A nanobody against an Adlercreutzia response regulator

The target is a response regulator transcription factor from Adlercreutzia, possibly a single domain of it.

Target sequence: MKREAERLQLAKSGYADSQLADPEVPQEPDIEALCAKAARTYDLTRREEDVLRLLVEGRTAPQIAEELVVSLNTVKTHVRNLYRKLGINRRADLACCLGS

Starting nanobody, numbered sequentially along the chain: QVQLQESGGGLVQAGGSLRLSCAVSGISSSRNVMYWYRQAPGKQRELVAIINSYGDTKYADSAKGRFTISRDNTKNTVYLQMDNLKPEDTAVYYCNAKRGLNQYWGQGTQVTVSS

In silico complex, binder last:
Amino acid sequence: MKREAERLQLAKSGYADSQLADPEVPQEPDIEALCAKAARTYDLTRREEDVLRLLVEGRTAPQIAEELVVSLNTVKTHVRNLYRKLGINRRADLACCLGS
Amino acid sequence: QVQLQESGGGLVQAGGSLRLSCAVSGISSSRNVMYWYRQAPGKQRELVAIINSYGDTKYADSAKGRFTISRDNTKNTVYLQMDNLKPEDTAVYYCNAKRGLNQYWGQGTQVTVSS
């Protein structure tokens, strides 16, 4: 499908309009591609790139430790090194680094 | 289109050895945590072994000292070497990967250990 709620709203207006040929825009960013680009740009290790992906997907450090089956201290070390390479201090700043 | 396909099961006499393989496609076995599970008839599926992306391994008590999980990164394949097999090791063995909210399972391979 599929048409999301916006497309369903257009169907509710009563008639299909052949002029609805909009540009194909991905509904969700390719997080793996964005993280791979960041890894090349900021010289991240594979482990730092994997942690970056999980952070962008909304995981906390304990959740990352559980998902990767590593210690919480290992995750915290990767996060510290990742932030140092990105030049940021906090998670809220990640979008700046991925948006460029 | 992540696929996990187990092979290498079969019938073996007690004390024997088998090596199970899990061919992985669609994801990297070296960048994800990989698991072996088994399920004997009438029993719940139980964890056997784990290998994380760092190469660290963990084993269920029933497997320690007899089973070894490993992987070949060039073939994107995970292995379970099973030595000194016992009749109680008889089960269907499953390869499993977890990534994000998704879990991926192979179809399983039967291991039967006769006395």

All structures and binding effects described here are predicted by computation, and none has been measured.

The first candidate carries R99→I in the binder's CDR3. In the starting design, which serves as the parent, R99 forms a salt bridge with the target's E32 and lies near the like charge of its R53. The swap is predicted to be deleterious, and the candidate has no reliable pose. Losing the salt bridge probably costs more than relieving the repulsion gains.

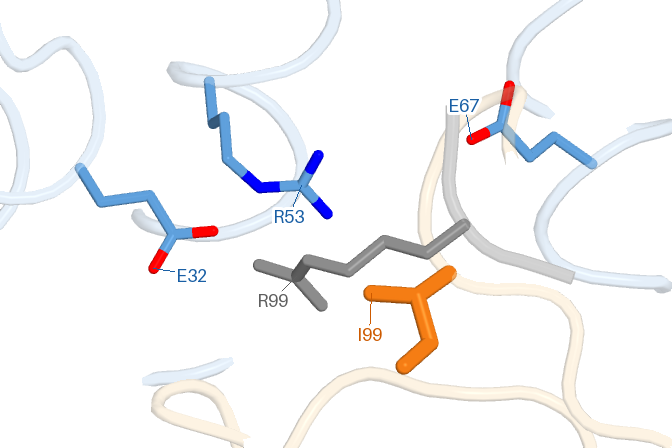
R99→I overlaid on the parent's pose near E32, R53 and E67, with the old side chain gray, the new one orange and target residues blue. These views use one predicted model apiece and draw its polar contacts as dashes; the text counts only contacts that most of the models share.

R99→F replaces the same salt-bridging arginine with an aromatic ring. The predicted effect is deleterious, and the binder's placement is uncertain. A ring can in principle stack against an arginine such as the target's R53, but it offers E32 no countercharge.

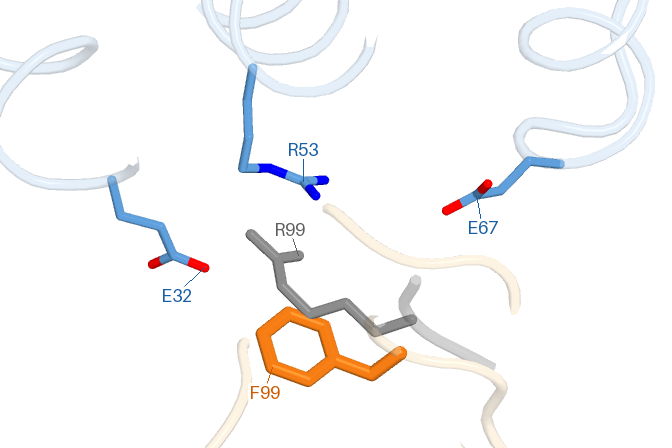
R99→F overlaid on the parent's pose, with target E32, R53 and E67.

In CDR2, Y54→N exchanges a tyrosine that lies against the target's R47, V70, T74 and H78 and hydrogen bonds to H78. This is predicted to be deleterious, with no dependable model of the complex. Asparagine can form hydrogen bonds, but it is probably too short to cover the same surface.

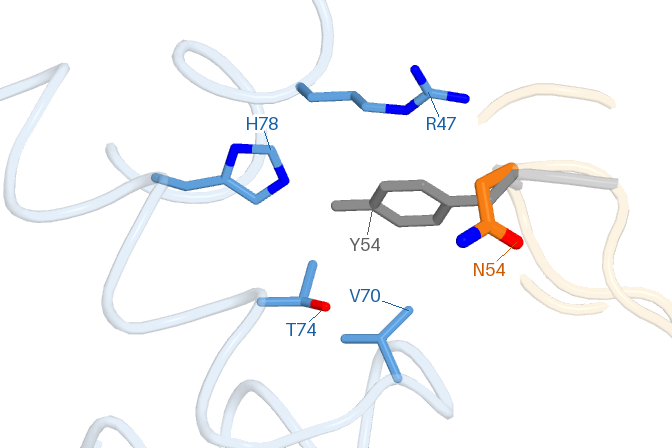
Y54→N overlaid on the parent's pose, with target R47, V70, T74 and H78.

With R99→Y, the binder's partner for target E32 becomes a ring bearing a hydroxyl. The prediction is again deleterious, and no clear pose emerges. A neutral hydrogen bond donor seems a poor substitute for arginine's charge and reach.

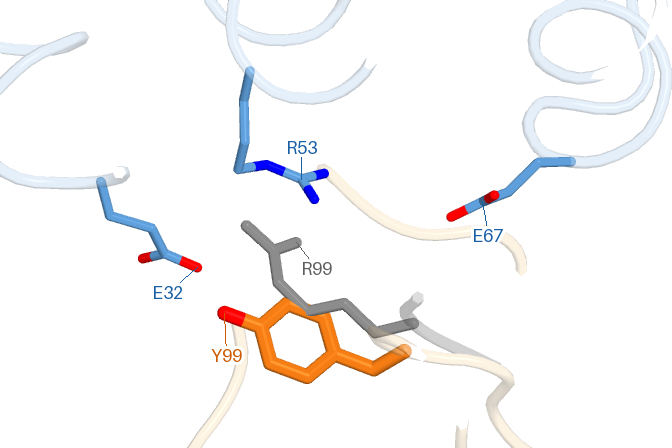
R99→Y overlaid on the parent's pose, with target E32, R53 and E67.

Y54→H puts imidazole in place of the phenol that rests on the target's R47, V70, T74 and H78. The swap is predicted to be deleterious, leaving the binding mode unresolved. Histidine is smaller and more polar than tyrosine, which suggests that this site needs a broad nonpolar face and that aromaticity alone is insufficient.

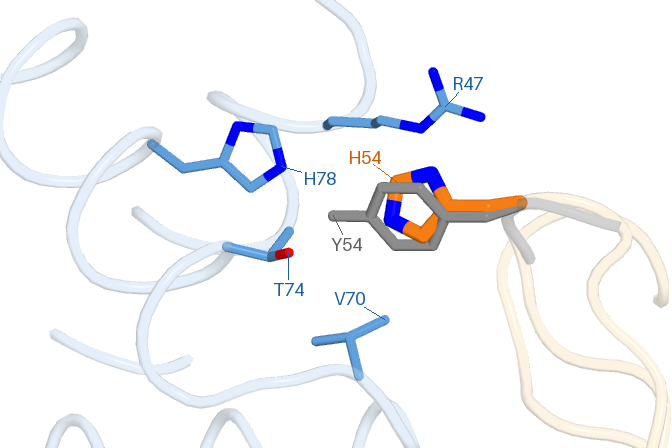
Y54→H overlaid on the parent's pose, with target R47, V70, T74 and H78.

The neighboring swap S53→E alters a binder serine that only grazes the target's R47. It is predicted to be deleterious, and the candidate cannot be placed with confidence. Although glutamate could pair with an arginine, this part of the target also carries D50 and E67, which may repel it.

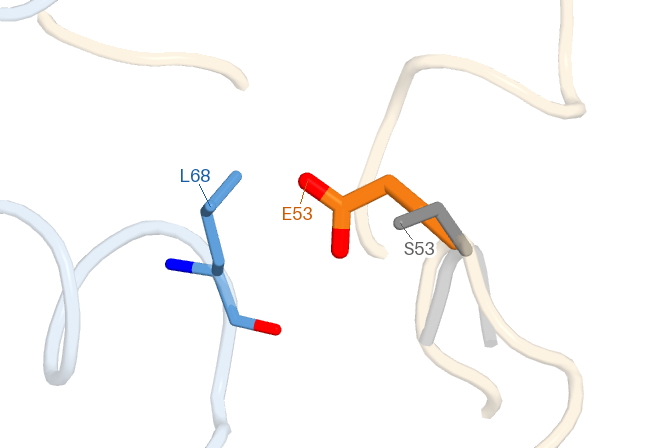
S53→E overlaid on the parent's pose, with target L68.

The next candidate combines N52→T + Y54→T + G100→N. In the parent, N52 hydrogen bonds to the backbone of target V69, Y54 covers the patch around V70 and H78, and the backbone of G100 hydrogen bonds to target E67. Together the swaps are predicted to be deleterious and give no trustworthy pose. Shrinking residue 54 fits the earlier losses there, but any of the three could contribute.

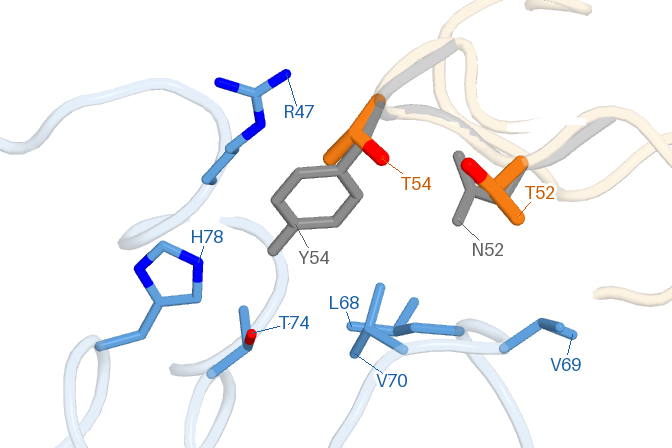
Y54→T and N52→T overlaid on the parent's pose, with target R47, L68, V69, V70, T74 and H78.

S53→Y places a large ring where the binder's serine makes its glancing contact with target R47. The swap is predicted to be beneficial, and this candidate becomes the parent. Y53 settles against the target's D50 and L68, probably filling space that serine left empty without adding a negative charge. The pose also shifts: binder Y54 now hydrogen bonds to D50, and binder R31, formerly salt-bridged to the target's E49 and D50, only brushes R46.

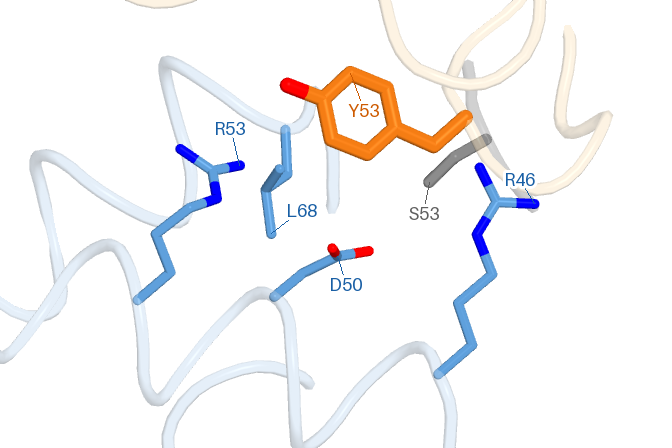
S53→Y, with target R46, D50, R53 and L68.

I50→V + Y53→F + R99→I changes the binder's I50, which rests on target V69, along with the new tyrosine on D50 and L68 and the arginine paired with E32. The combination is predicted to be strongly deleterious, and no firm pose is found. R99→I was unfavorable by itself in the earlier parent, so the result says little about the lost methyl group at 50 or hydroxyl at 53.

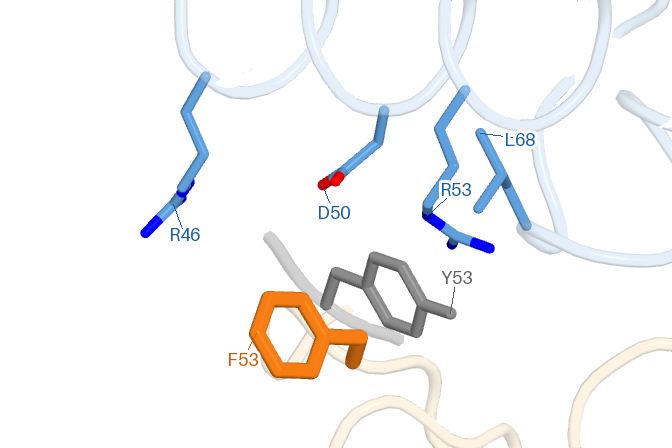
Y53→F, with target R46, D50, R53 and L68.

N52→A removes a binder amide that, in this parent, hydrogen bonds to the backbone of target L68 and V69. A strongly deleterious effect is predicted, with the binder's position left in doubt. Alanine's methyl group cannot make these bonds, which probably hold CDR2 in register where a target helix gives way to a loop.

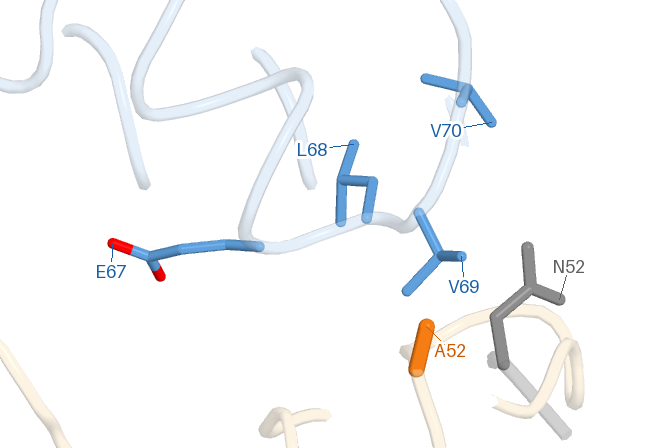
N52→A, with target E67, L68, V69 and V70.

In R31→K + D56→L + R99→K, the binder's R31 and D56 start with only light contacts, to target R46 and R47 respectively, while R99 bridges to E32. The set is predicted to be strongly deleterious and yields no convincing complex. Lysine keeps the charge at 99 but lacks arginine's flat, multiply hydrogen-bonding tip. That may matter, although the other two swaps could equally be responsible.

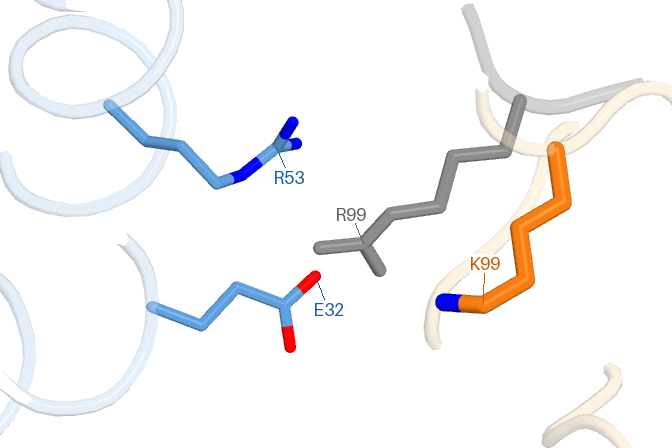
R99→K overlaid on the parent's pose, with target E32 and R53.

R31→Y + V33→T + K98→L involves the binder arginine that brushes target R46, a CDR1 valine lying on target L68 and V69, and a CDR3 lysine with no lasting target contact. The predicted outcome is strongly deleterious, again without a credible pose. Threonine may bring an unwelcome hydroxyl to a nonpolar contact, but its effect cannot be separated from the loss of two positive charges.

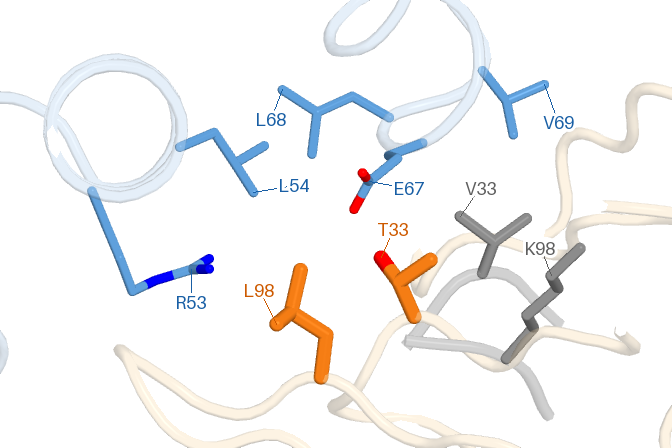
V33→T and K98→L, with target R53, L54, E67, L68 and V69.

D56→N neutralizes the binder aspartate that lightly touches target R47. This swap is predicted to be deleterious. The asparagine does lie against target V69, so the contacts offer no clear explanation, though a weak attraction to R47 may have been lost.

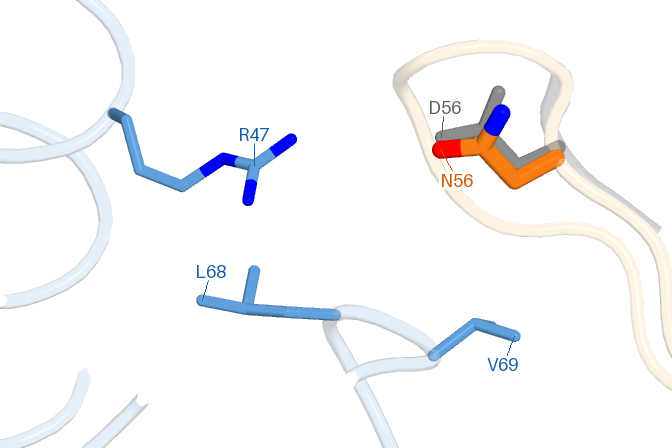
D56→N with the parent overlaid on the new pose, showing target R47, L68 and V69.

The same swap returns in Y54→W + D56→N + T57→V. The parent's Y54 lies on target R47 and V70 and hydrogen bonds to D50, its D56 skims R47, and its T57 has no persistent contact. The combination is predicted to be strongly beneficial and becomes the new parent. In a shifted pose, W54 keeps the bond to D50 and spreads across the target's R47, D50, V51, L68, V70 and H78. N56 hydrogen bonds to the backbone of L68, and V57 just reaches V69.

Unchanged binder residues gain too: N52 now lies against target L68, Y53 hydrogen bonds to target R53, and R99 rests on that same arginine. Indole offers a wide nonpolar face plus a hydrogen bond donor, a plausible fit given the predicted losses with smaller residues at 54. Tryptophan is not tested alone, however, so the gain belongs to the set, even though it includes a swap that was unfavorable by itself.

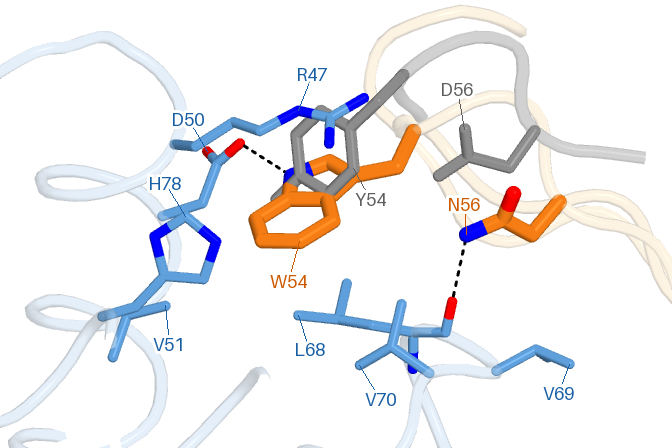
Y54→W and D56→N, with target R47, D50, V51, L68, V69, V70 and H78.

L101→V shortens a CDR3 leucine that makes a marginal contact with the target's E28. The swap is predicted to be beneficial and is carried into the parent. V101 has no consistent contact with the target, so the contacts do not explain the gain; an effect on the shape of the loop is possible.

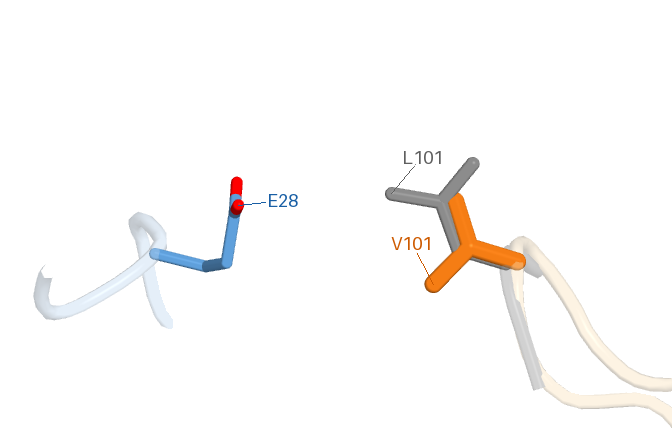
L101→V, with target E28.

R99→F is now tried in this parent, where the binder's arginine both pairs with target E32 and lies against R53, despite their like charges. Here it is predicted to be strongly deleterious, and no reliable pose remains. The remodeled CDR2 apparently cannot make up for the missing salt bridge.

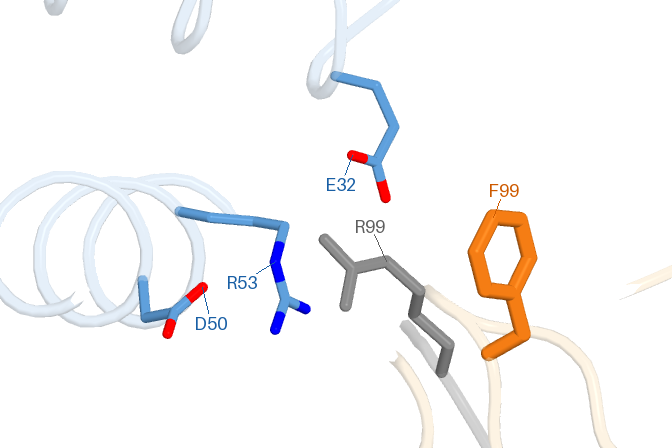
R99→F overlaid on the parent's pose, with target E32, D50 and R53.

The best design overall carries S53→Y + Y54→W + D56→N + T57→V + L101→V. It is predicted to be a large improvement on the start, with a confidently modeled interface.

Final sequence: QVQLQESGGGLVQAGGSLRLSCAVSGISSSRNVMYWYRQAPGKQRELVAIINYWGNVKYADSAKGRFTISRDNTKNTVYLQMDNLKPEDTAVYYCNAKRGVNQYWGQGTQVTVSS

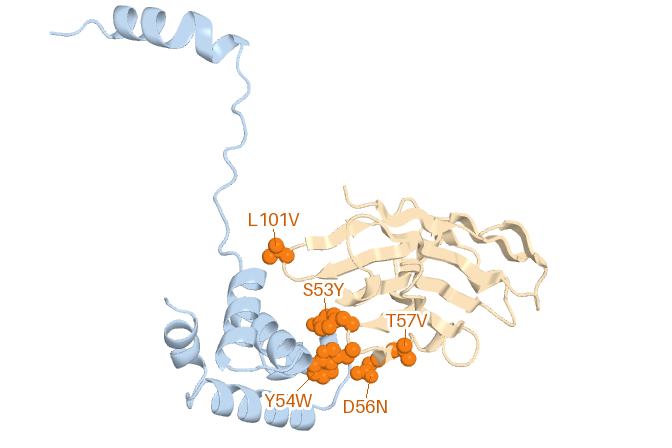
The final complex, with the target pale blue, the binder pale orange and the side chains that differ from the start as orange spheres.

Against this target, the predictions favor a binder whose CDR2 presents two large aromatic side chains. Tyrosine at 53 lies on the target's D50, E67 and L68 and hydrogen bonds to R53 and E67. Tryptophan at 54 covers the patch running from R47 and V51 to L68, V70 and H78 while bonding to D50. Flanking asparagines engage the target's backbone, N52 at E67 and L68 and N56 at L68, although N56 is favored only in company with W54 and V57.

Outside CDR2, the predictions favor arginine at 99 to pair with target E32, which binder R31 also bridges in the final model, and valine over leucine at 101. Binder V33 and K58 add contacts with target E67 and V69, respectively, though neither is tested alone. The changes to avoid are an uncharged residue at 99, a smaller side chain at 54, glutamate at 53 and loss of the amide at 52.